Mutating a minibinder against a Fur family transcriptional regulator

The target is a Fur family transcriptional regulator from Gammaproteobacteria.

Target sequence: MIKSMDGKAIQGQHNHRGCVDHALQTAEQICLKKDVRLTAIRRRVLELICANHKAIGAYELLDLFRVQDPKAKPVTIYRALDFLMAVGLVHKIESLNAFIGCLQAETQHKSAILICDQCKNAYEIDATSVYDSIFALSEAVQFRPQYLTLELHGLCASCSKV

Starting binder sequence: GRRVTIEVRGRARLKNGEIISFTARADVDLDDEDDDDDDWEITFSVEASPSGDDIPEREYFDIGMWAYMEALKRARALAAQ

The predicted pose of the binder on its target:
Amino acid sequence: MIKSMDGKAIQGQHNHRGCVDHALQTAEQICLKKDVRLTAIRRRVLELICANHKAIGAYELLDLFRVQDPKAKPVTIYRALDFLMAVGLVHKIESLNAFIGCLQAETQHKSAILICDQCKNAYEIDATSVYDSIFALSEAVQFRPQYLTLELHGLCASCSKV
Amino acid sequence: GRRVTIEVRGRARLKNGEIISFTARADVDLDDEDDDDDDWEITFSVEASPSGDDIPEREYFDIGMWAYMEALKRARALAAQ
């Protein structure tokens, strides 16, 4: 699960269950607002993604999902991930071919994802002003953007000590 | 409704350095008359060459995910026509 840099639990250990429960409540609200269904499978996949601080690959998700549903097929995960990304609840980190939950999905903040190359933890920051600047530049040249992703690779505070 | 078959072909380099070819097929019903907006009805499969039996499950899974997402992208573009 992506942690907000604005929250008190910026790094380190915290109550994962509380964060997961909040993410699931947010997901229910977003799905209701968008008139789409958060099915049991979609909810379970989101729960598994949000239970980790690290980005998680789709194959690892299938392994975790099969603990409770041993007959689950790869397509089950593919469909759930496609849905969760489409509604903004999950972000794919292209450089890692992995997925993380979006902590700020309800607020519609435009976010940048910070990835620690050592510990693989992912963090989310509010990058609305950066998005606005880039969109303004692209509009000035009559380019019509459809989407933008901002991923930064580096070292978190813990891993940059020494 | 309108049914289409989307074929996604590609090549992938496995971790052992071997290059494989794959073909994924997605059968999609683009015009669902139900008011169910969850998902299209999709039948999806992937075939690889040389033999898929020798491809580690994790890598086969990752190829499948990429191809599934590409097939959906193409289906959405067709539905927008």
């Amino acid at each position: 699960m992506i942690k907000s840099m604005d929250g008190k639990a910026i790094q380190g250990q915290h109550n994962h269950r509380g964060c997961v429960d909040h993410a699931l409540q947010t997901a229910e609200q977003i799905c209701l607002k968008k008139d789409v269904r958060l099915t049991a499978i979609r909810r379970r996949v989101l729960e598994l993604i949000c239970a980790n601080h690290k980005a998680i690959g789709a194959y690892e998700l299938l392994d975790l999902f099969r603990v409770q549903d041993p007959k689950a097929k790869p397509v089950t995960i593919y469909r759930a991930l496609d849905f969760l990304m489409a509604v903004g609840l999950v972000h794919k980190i292209e450089s890692l071919n992995a997925f993380i939950g979006c902590l700020q999905a309800e607020t519609q903040h435009k976010s940048a994802i910070l990835i620690c190359d050592q510990c693989k933890n992912a963090y989310e920051i509010d990058a609305t002003s950066v998005y606005d600047s880039i969109f303004a530049l692209s509009e000035a040249v009559q380019f019509r953007p459809q989407y933008l992703t901002l991923e930064l690779h580096g070292l978190c505070a813990s891993c940059s000590k020494v | 409704g309108r049914r289409v078959t989307i074929e996604v072909r590609g090549r992938a380099r496995l971790k052992n350095g071997e290059i494989i070819s794959f073909t994924a097929r997605a059968d999609v019903d683009l015009d669902d008359e139900d008011d169910d907006d969850d998902d299209w009805e999709i039948t999806f499969s992937v075939e690889a060459s040389p033999s898929g039996d020798d491809i580690p499950e994790r890598e086969y899974f990752d190829i499948g995910m990429w191809a599934y997402m590409e097939a959906l992208k193409r289906a959405r573009a067709l539905a927008a026509q």

Every structure and binding outcome described here is predicted by computation, not measured.

1. The first variant changes the binder's D to S at position 32 and Y to F at position 68. D32 has no lasting target contact, while the helical Y68 lies against the target's V75, Y78 and R79. Predicted binding is improved, and this becomes the parent sequence. F68 keeps the same neighbours, suggesting that the hydroxyl is dispensable, and S32 stays unengaged. Binder D34 also gains a salt bridge to target R79, so the source of the benefit is uncertain.

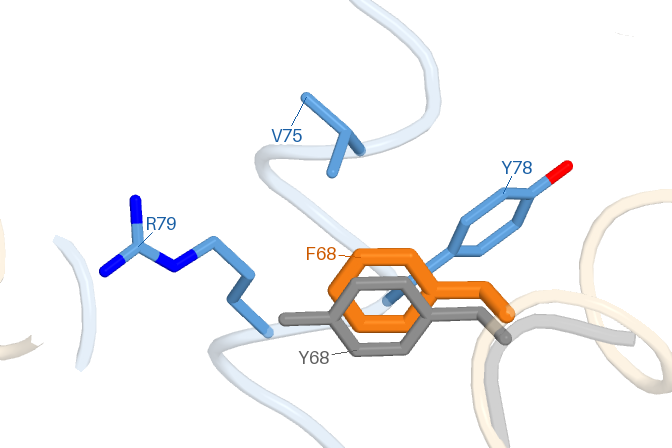
Y to F at position 68 beside target V75, Y78 and R79, with the old side chain gray, the new one orange and target residues blue. These views use one predicted model apiece and draw its polar contacts as dashes; the discussion ignores those that don't recur across predictions.

2. Four binder mutations come together: D to M at position 36, D to H at 37, F to I at 61 and M to N at 69. On the target, D36 touches I41, D37 engages R42 and R79, F61 covers A58, Y59, L62, P74 and Y78, and M69 meets Y78 and D82. The modelled interaction gets stronger, and all four are kept. M36 and H37 hardly reach the target, I61 retains most of the old ring's contacts, and N69 hydrogen-bonds to target K92. Binder E57 gains a salt bridge to target R66, but no single mutation can be credited.

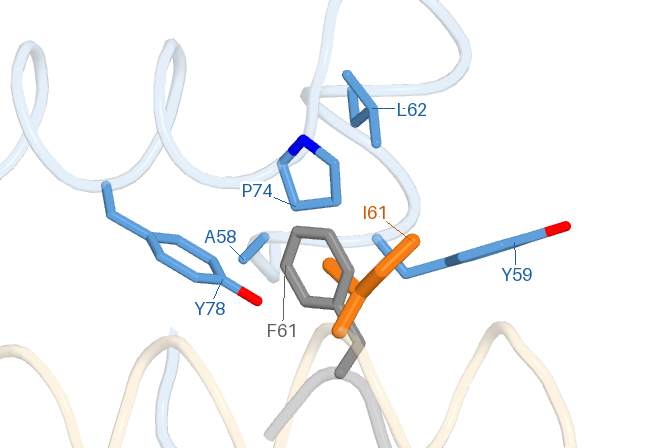
F to I at position 61, with target A58, Y59, L62, P74 and Y78.

3. Next the binder takes I to M at position 42, R to G at 58, F to R at 68 and K to A at 73. I42 and K73 only graze the target, whereas R58 rests on its Y59 and F68 on its Y78 and R79. Predicted binding is sharply reduced, and the parent sequence stays. No reliable bound arrangement emerges. An arginine near target R79 could be repelled, and glycine could loosen the binder's helix.

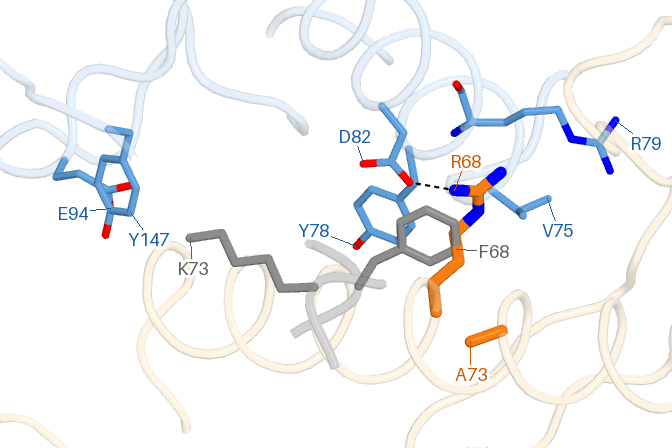
F to R at position 68 and K to A at 73, with target V75, Y78, R79, D82, E94 and Y147.

4. This variant changes N to F at position 69 and L to M at 72, where the binder hydrogen-bonds to target K92 and touches target D82, respectively. The modelled interface improves, giving a new parent sequence. M72 stays against D82, while F69 settles among the target's L81, D82, M85 and F99. Burying a ring in this largely hydrophobic patch probably outweighs the lost hydrogen bond, though M72 may contribute.

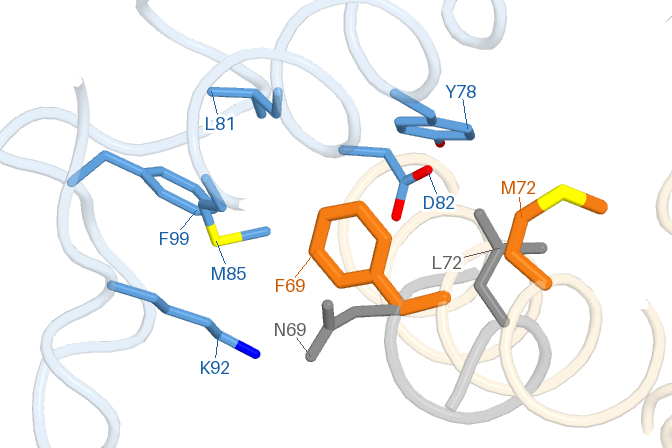
N to F at position 69 and L to M at 72, with target Y78, L81, D82, M85, K92 and F99.

5. The mutations are I to Y at position 61 and F to Y at 69. Binder I61 sits against target A58, Y59, P74 and Y78, and F69 occupies the patch around target L81. The pair is expected to hurt badly and is dropped. Y61 reaches target L62 but leaves A58, and Y69 holds only M85. A hydroxyl may be hard to bury at either site.

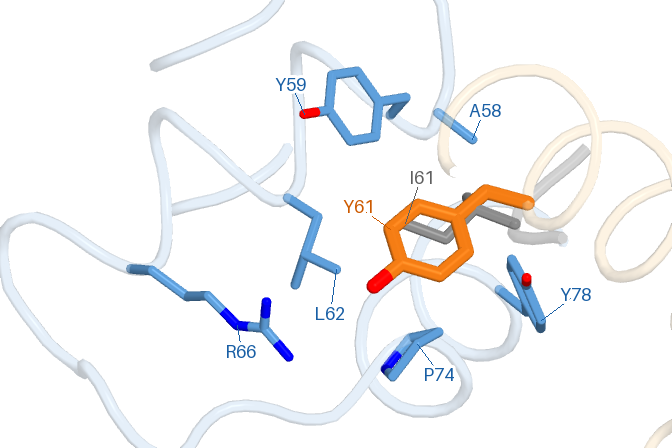
I to Y at position 61, with target A58, Y59, L62, R66, P74 and Y78.

6. Here the binder has M to W at position 36, G to L at 64, M to F at 65 and M to N at 72. M36 and G64 make only glancing contact, M65 lies against target A58, Y78 and F99, and M72 against D82. The modelled interface deteriorates markedly, so none is retained. W36 finds a hydrophobic patch, L64 and F65 meet target P74, and N72 hydrogen-bonds to D82. However, the binder shifts and its F44 leaves target V75 and Y78, perhaps pushed off by the added bulk on the helix.

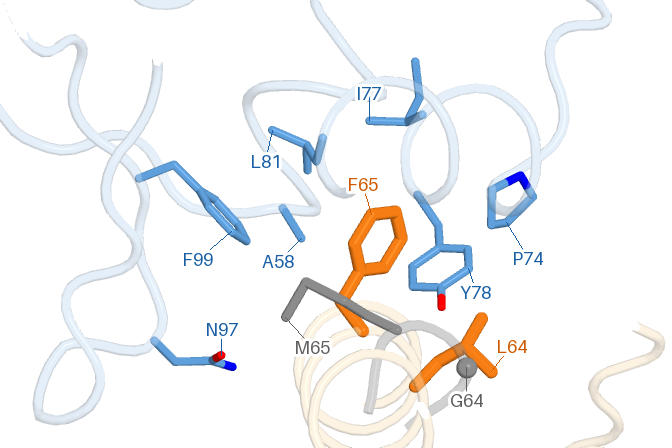
M to F at position 65 and G to L at 64, with target A58, P74, I77, Y78, L81, N97 and F99.

7. G to M at position 64 accompanies F to K at 68. Binder G64 just brushes target Y78, and F68 lies across V75, Y78 and R79. The modelled interaction gets much weaker, and the variant is set aside. The binder has no dependable placement. Crowding at 64 would echo variant 6, and positive charge at 68 would echo variant 3, but the two cannot be separated.

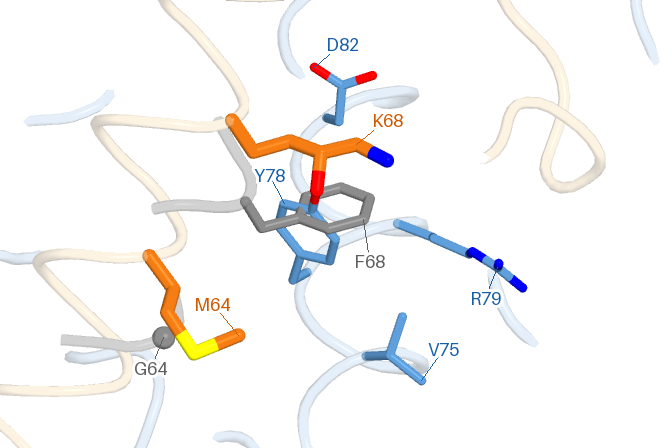
F to K at position 68 and G to M at 64, with target V75, Y78, R79 and D82.

8. The binder changes D to P at position 39 and R to L at 76, residues that form salt bridges with target R42 and D82, respectively. Predicted binding is reduced, and the parent sequence stands. P39 only skims target R79, and L76 has no persistent partner. Losing these charge pairs is the likely cost, though proline may also constrain the loop.

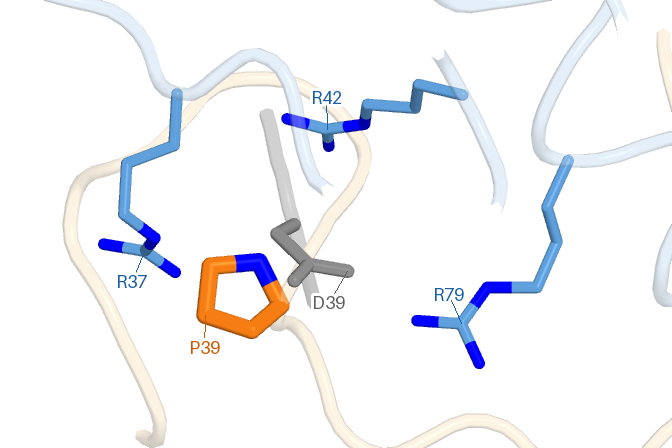
D to P at position 39, with target R37, R42 and R79.

9. This variant has W to E at position 40 and Y to I at 60. Binder W40 makes a backbone hydrogen bond to target R79, and Y60 is at the fringe of target Y78. Predicted binding is essentially unchanged, and neither is adopted. E40 loses the contact and I60 remains marginal, so neither original ring seems essential.

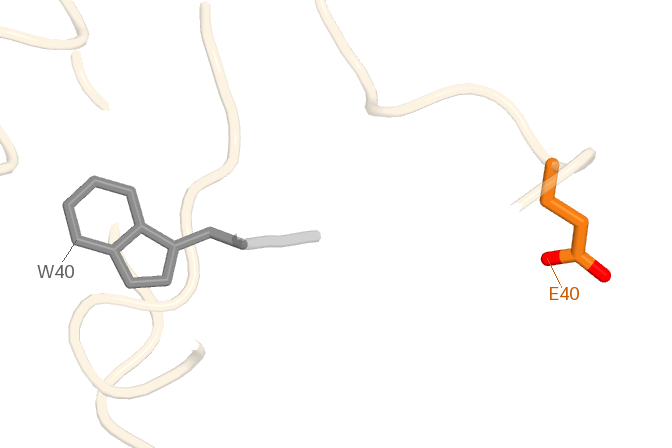
W to E at position 40, with the old binder overlaid on the new pose and no target residue near enough to draw.

10. Next come M to D at position 36 and R to K at 76. Binder M36 grazes target R37 and T39, while R76 pairs with target D82. The modelled interaction is about as strong as before, so the parent sequence stays. K76 preserves the salt bridge, and D36 forms new ones with target R37 and R42. Binder F44 loses target V75 and Y78, possibly cancelling any gain.

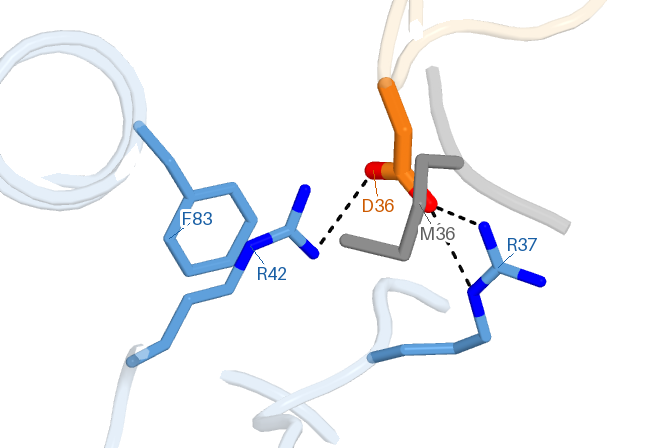
M to D at position 36, with target R37, R42 and F83 and the old binder overlaid on the new pose.

11. The binder takes D to E at position 35, E to D at 57, D to E at 62 and M to Q at 65. D35 and D62 are peripheral, E57 touches target Y59 and pairs with R66, and M65 meets A58, Y78 and F99. The modelled interface holds roughly level, and nothing is carried forward. E35 and E62 remain peripheral, and D57 loses the salt bridge. Q65 stays against Y78 and F99 and hydrogen-bonds to target N97, which may compensate.

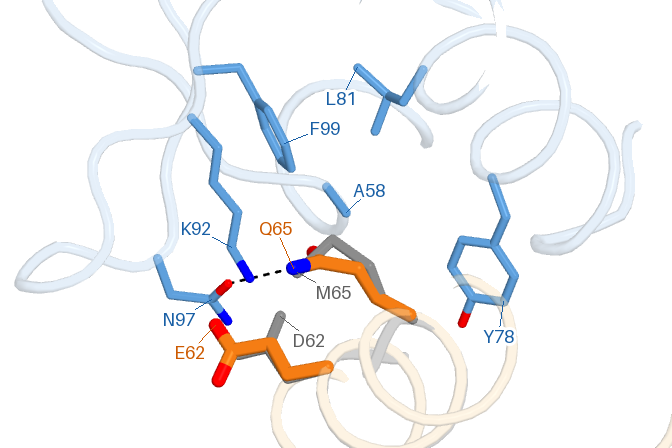
M to Q at position 65 and D to E at 62, with target A58, Y78, L81, K92, N97 and F99.

12. F to V at position 68 and F to R at 69 replace the binder rings that contact target V75, Y78 and R79, and L81, D82, M85 and F99, respectively. Predicted binding is greatly reduced, and both are discarded. V68 reaches only Y78. R69 touches M85 and pairs with target E94, but comes close to the positive K92. Lost hydrophobic packing and charge repulsion probably outweigh the new salt bridge.

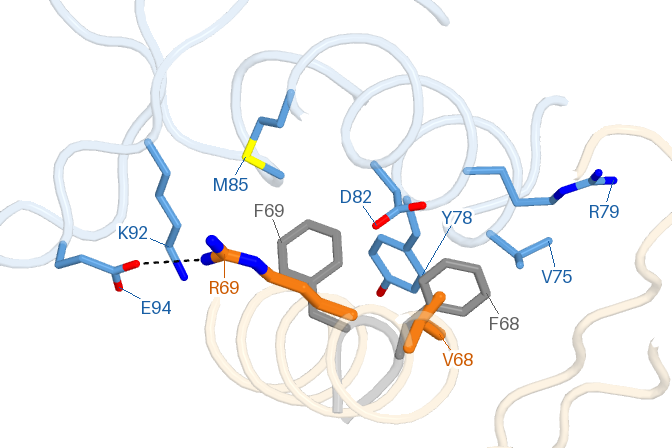
F to R at position 69 and F to V at 68, with target V75, Y78, R79, D82, M85, K92 and E94.

13. I to F at position 61 and F to M at 69 restore the starting residues where the binder meets the target patches around Y59 and L81. This is expected to hurt, and the parent sequence is retained. F61 adds target L62 and I77, yet M69 misses L81 and F99, and binder E57 loses target R66. Broader contact at 61 apparently cannot make up for those losses.

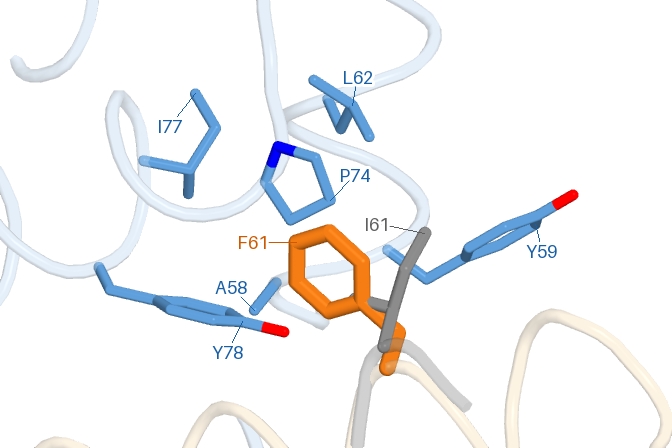
I to F at position 61, with target A58, Y59, L62, P74, I77 and Y78.

14. The binder now combines F to V at position 68, beside target V75, Y78 and R79, with F to H at 69, in the patch around L81. The modelled interaction gets weaker, and the variant is not kept. V68 again holds only Y78, H69 lies against target M85 and K92, and the binder shifts, taking F44 off V75 and Y78. Only position 69 differs from variant 12, so histidine appears less harmful than arginine, perhaps because it is mostly uncharged.

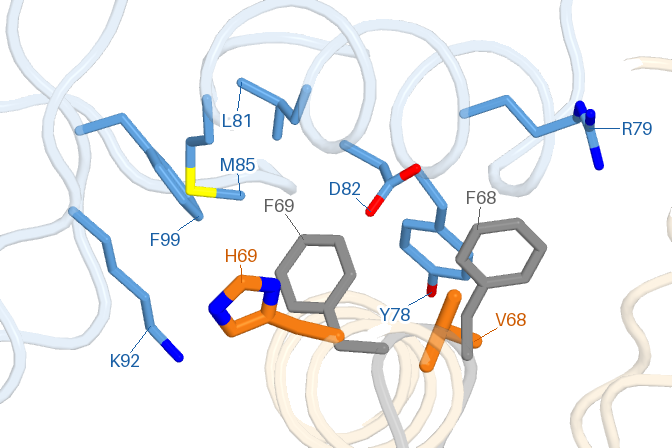
F to H at position 69 and F to V at 68, with target Y78, R79, L81, D82, M85, K92 and F99.

15. Y to L at position 60 comes with I to T at 61. Binder Y60 scarcely reaches target Y78, while I61 contacts A58, Y59, P74 and Y78. Predicted binding shows no clear change, and the parent sequence remains. L60 is still marginal, and T61 loses P74 but keeps the rest, including its backbone hydrogen bond to Y78. A small branched side chain seems sufficient here.

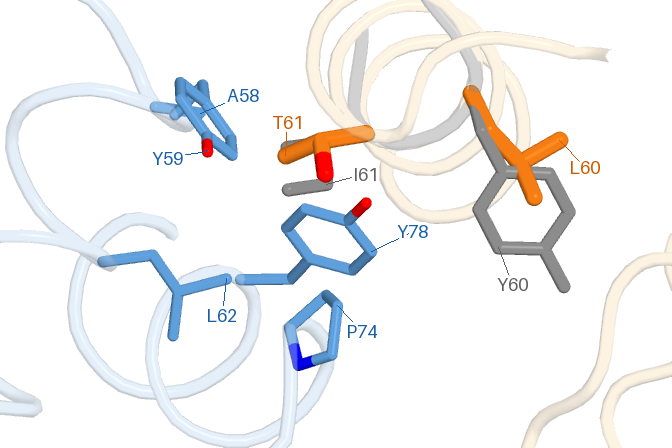
I to T at position 61 and Y to L at 60, with target A58, Y59, L62, P74 and Y78.

16. The mutations are H to Y at position 37 and E to D at 57. Binder H37 has no stable partner, and E57 touches target Y59 and pairs with R66. The modelled interface is about the same, so neither is taken up. Y37 lies against target I41, T76 and R79 and hydrogen-bonds to R42 and T76, while the shorter D57 again misses R66. Gain and loss may offset each other, or both may be minor.

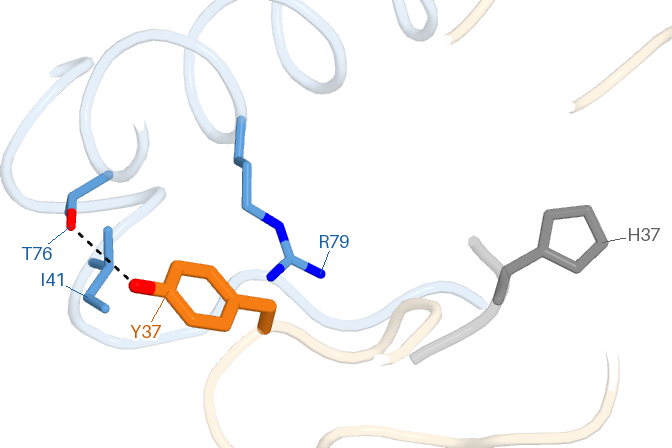
H to Y at position 37, with target I41, T76 and R79 and the old binder overlaid on the new pose.

The best design overall is variant 4, which carries S32, M36, H37, I61, F68, F69 and M72. Its interface is confidently modelled, and its predicted binding is much improved over the start.

Final binder sequence: GRRVTIEVRGRARLKNGEIISFTARADVDLDSEDDMHDDWEITFSVEASPSGDDIPEREYIDIGMWAFFEAMKRARALAAQ

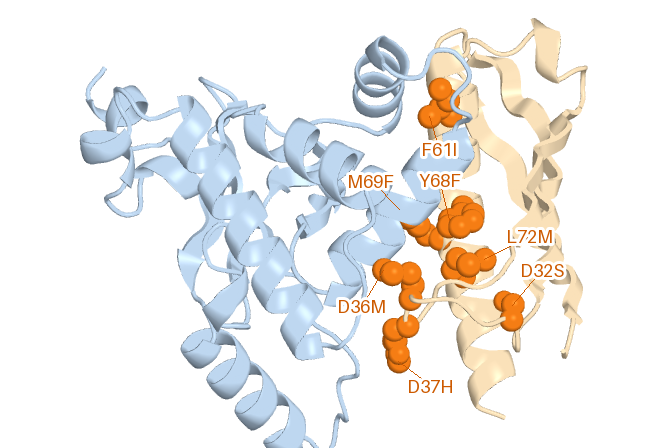
The final complex, with the target pale blue, the binder pale orange and side chains that differ from the start shown as orange spheres.

Although mutations were always tested in groups, the predictions favor a largely hydrophobic helix face around the target's Y78. They prefer phenylalanine at binder position 68, against target V75, Y78 and R79, and at 69, against L81, D82, M85 and F99. Position 61 suits a compact branched residue, isoleucine or threonine, and 65 accepts methionine or glutamine. Binder M72 rests on target D82, and F44 adds packing from a strand against V75 and Y78.

Around this core, the predictions favor complementary charges: binder D39 for target R42, R58 for target E60, and arginine or lysine at 76 for target D82. Binder E57 pairs with target R66, though aspartate is tolerated, and positions 36, 37, 40 and 60 appear permissive. They argue against positive charge or a small side chain at 68, replacing the phenylalanine at 69, added bulk at 64 and 65, and giving up the salt bridges at 39 and 76 together.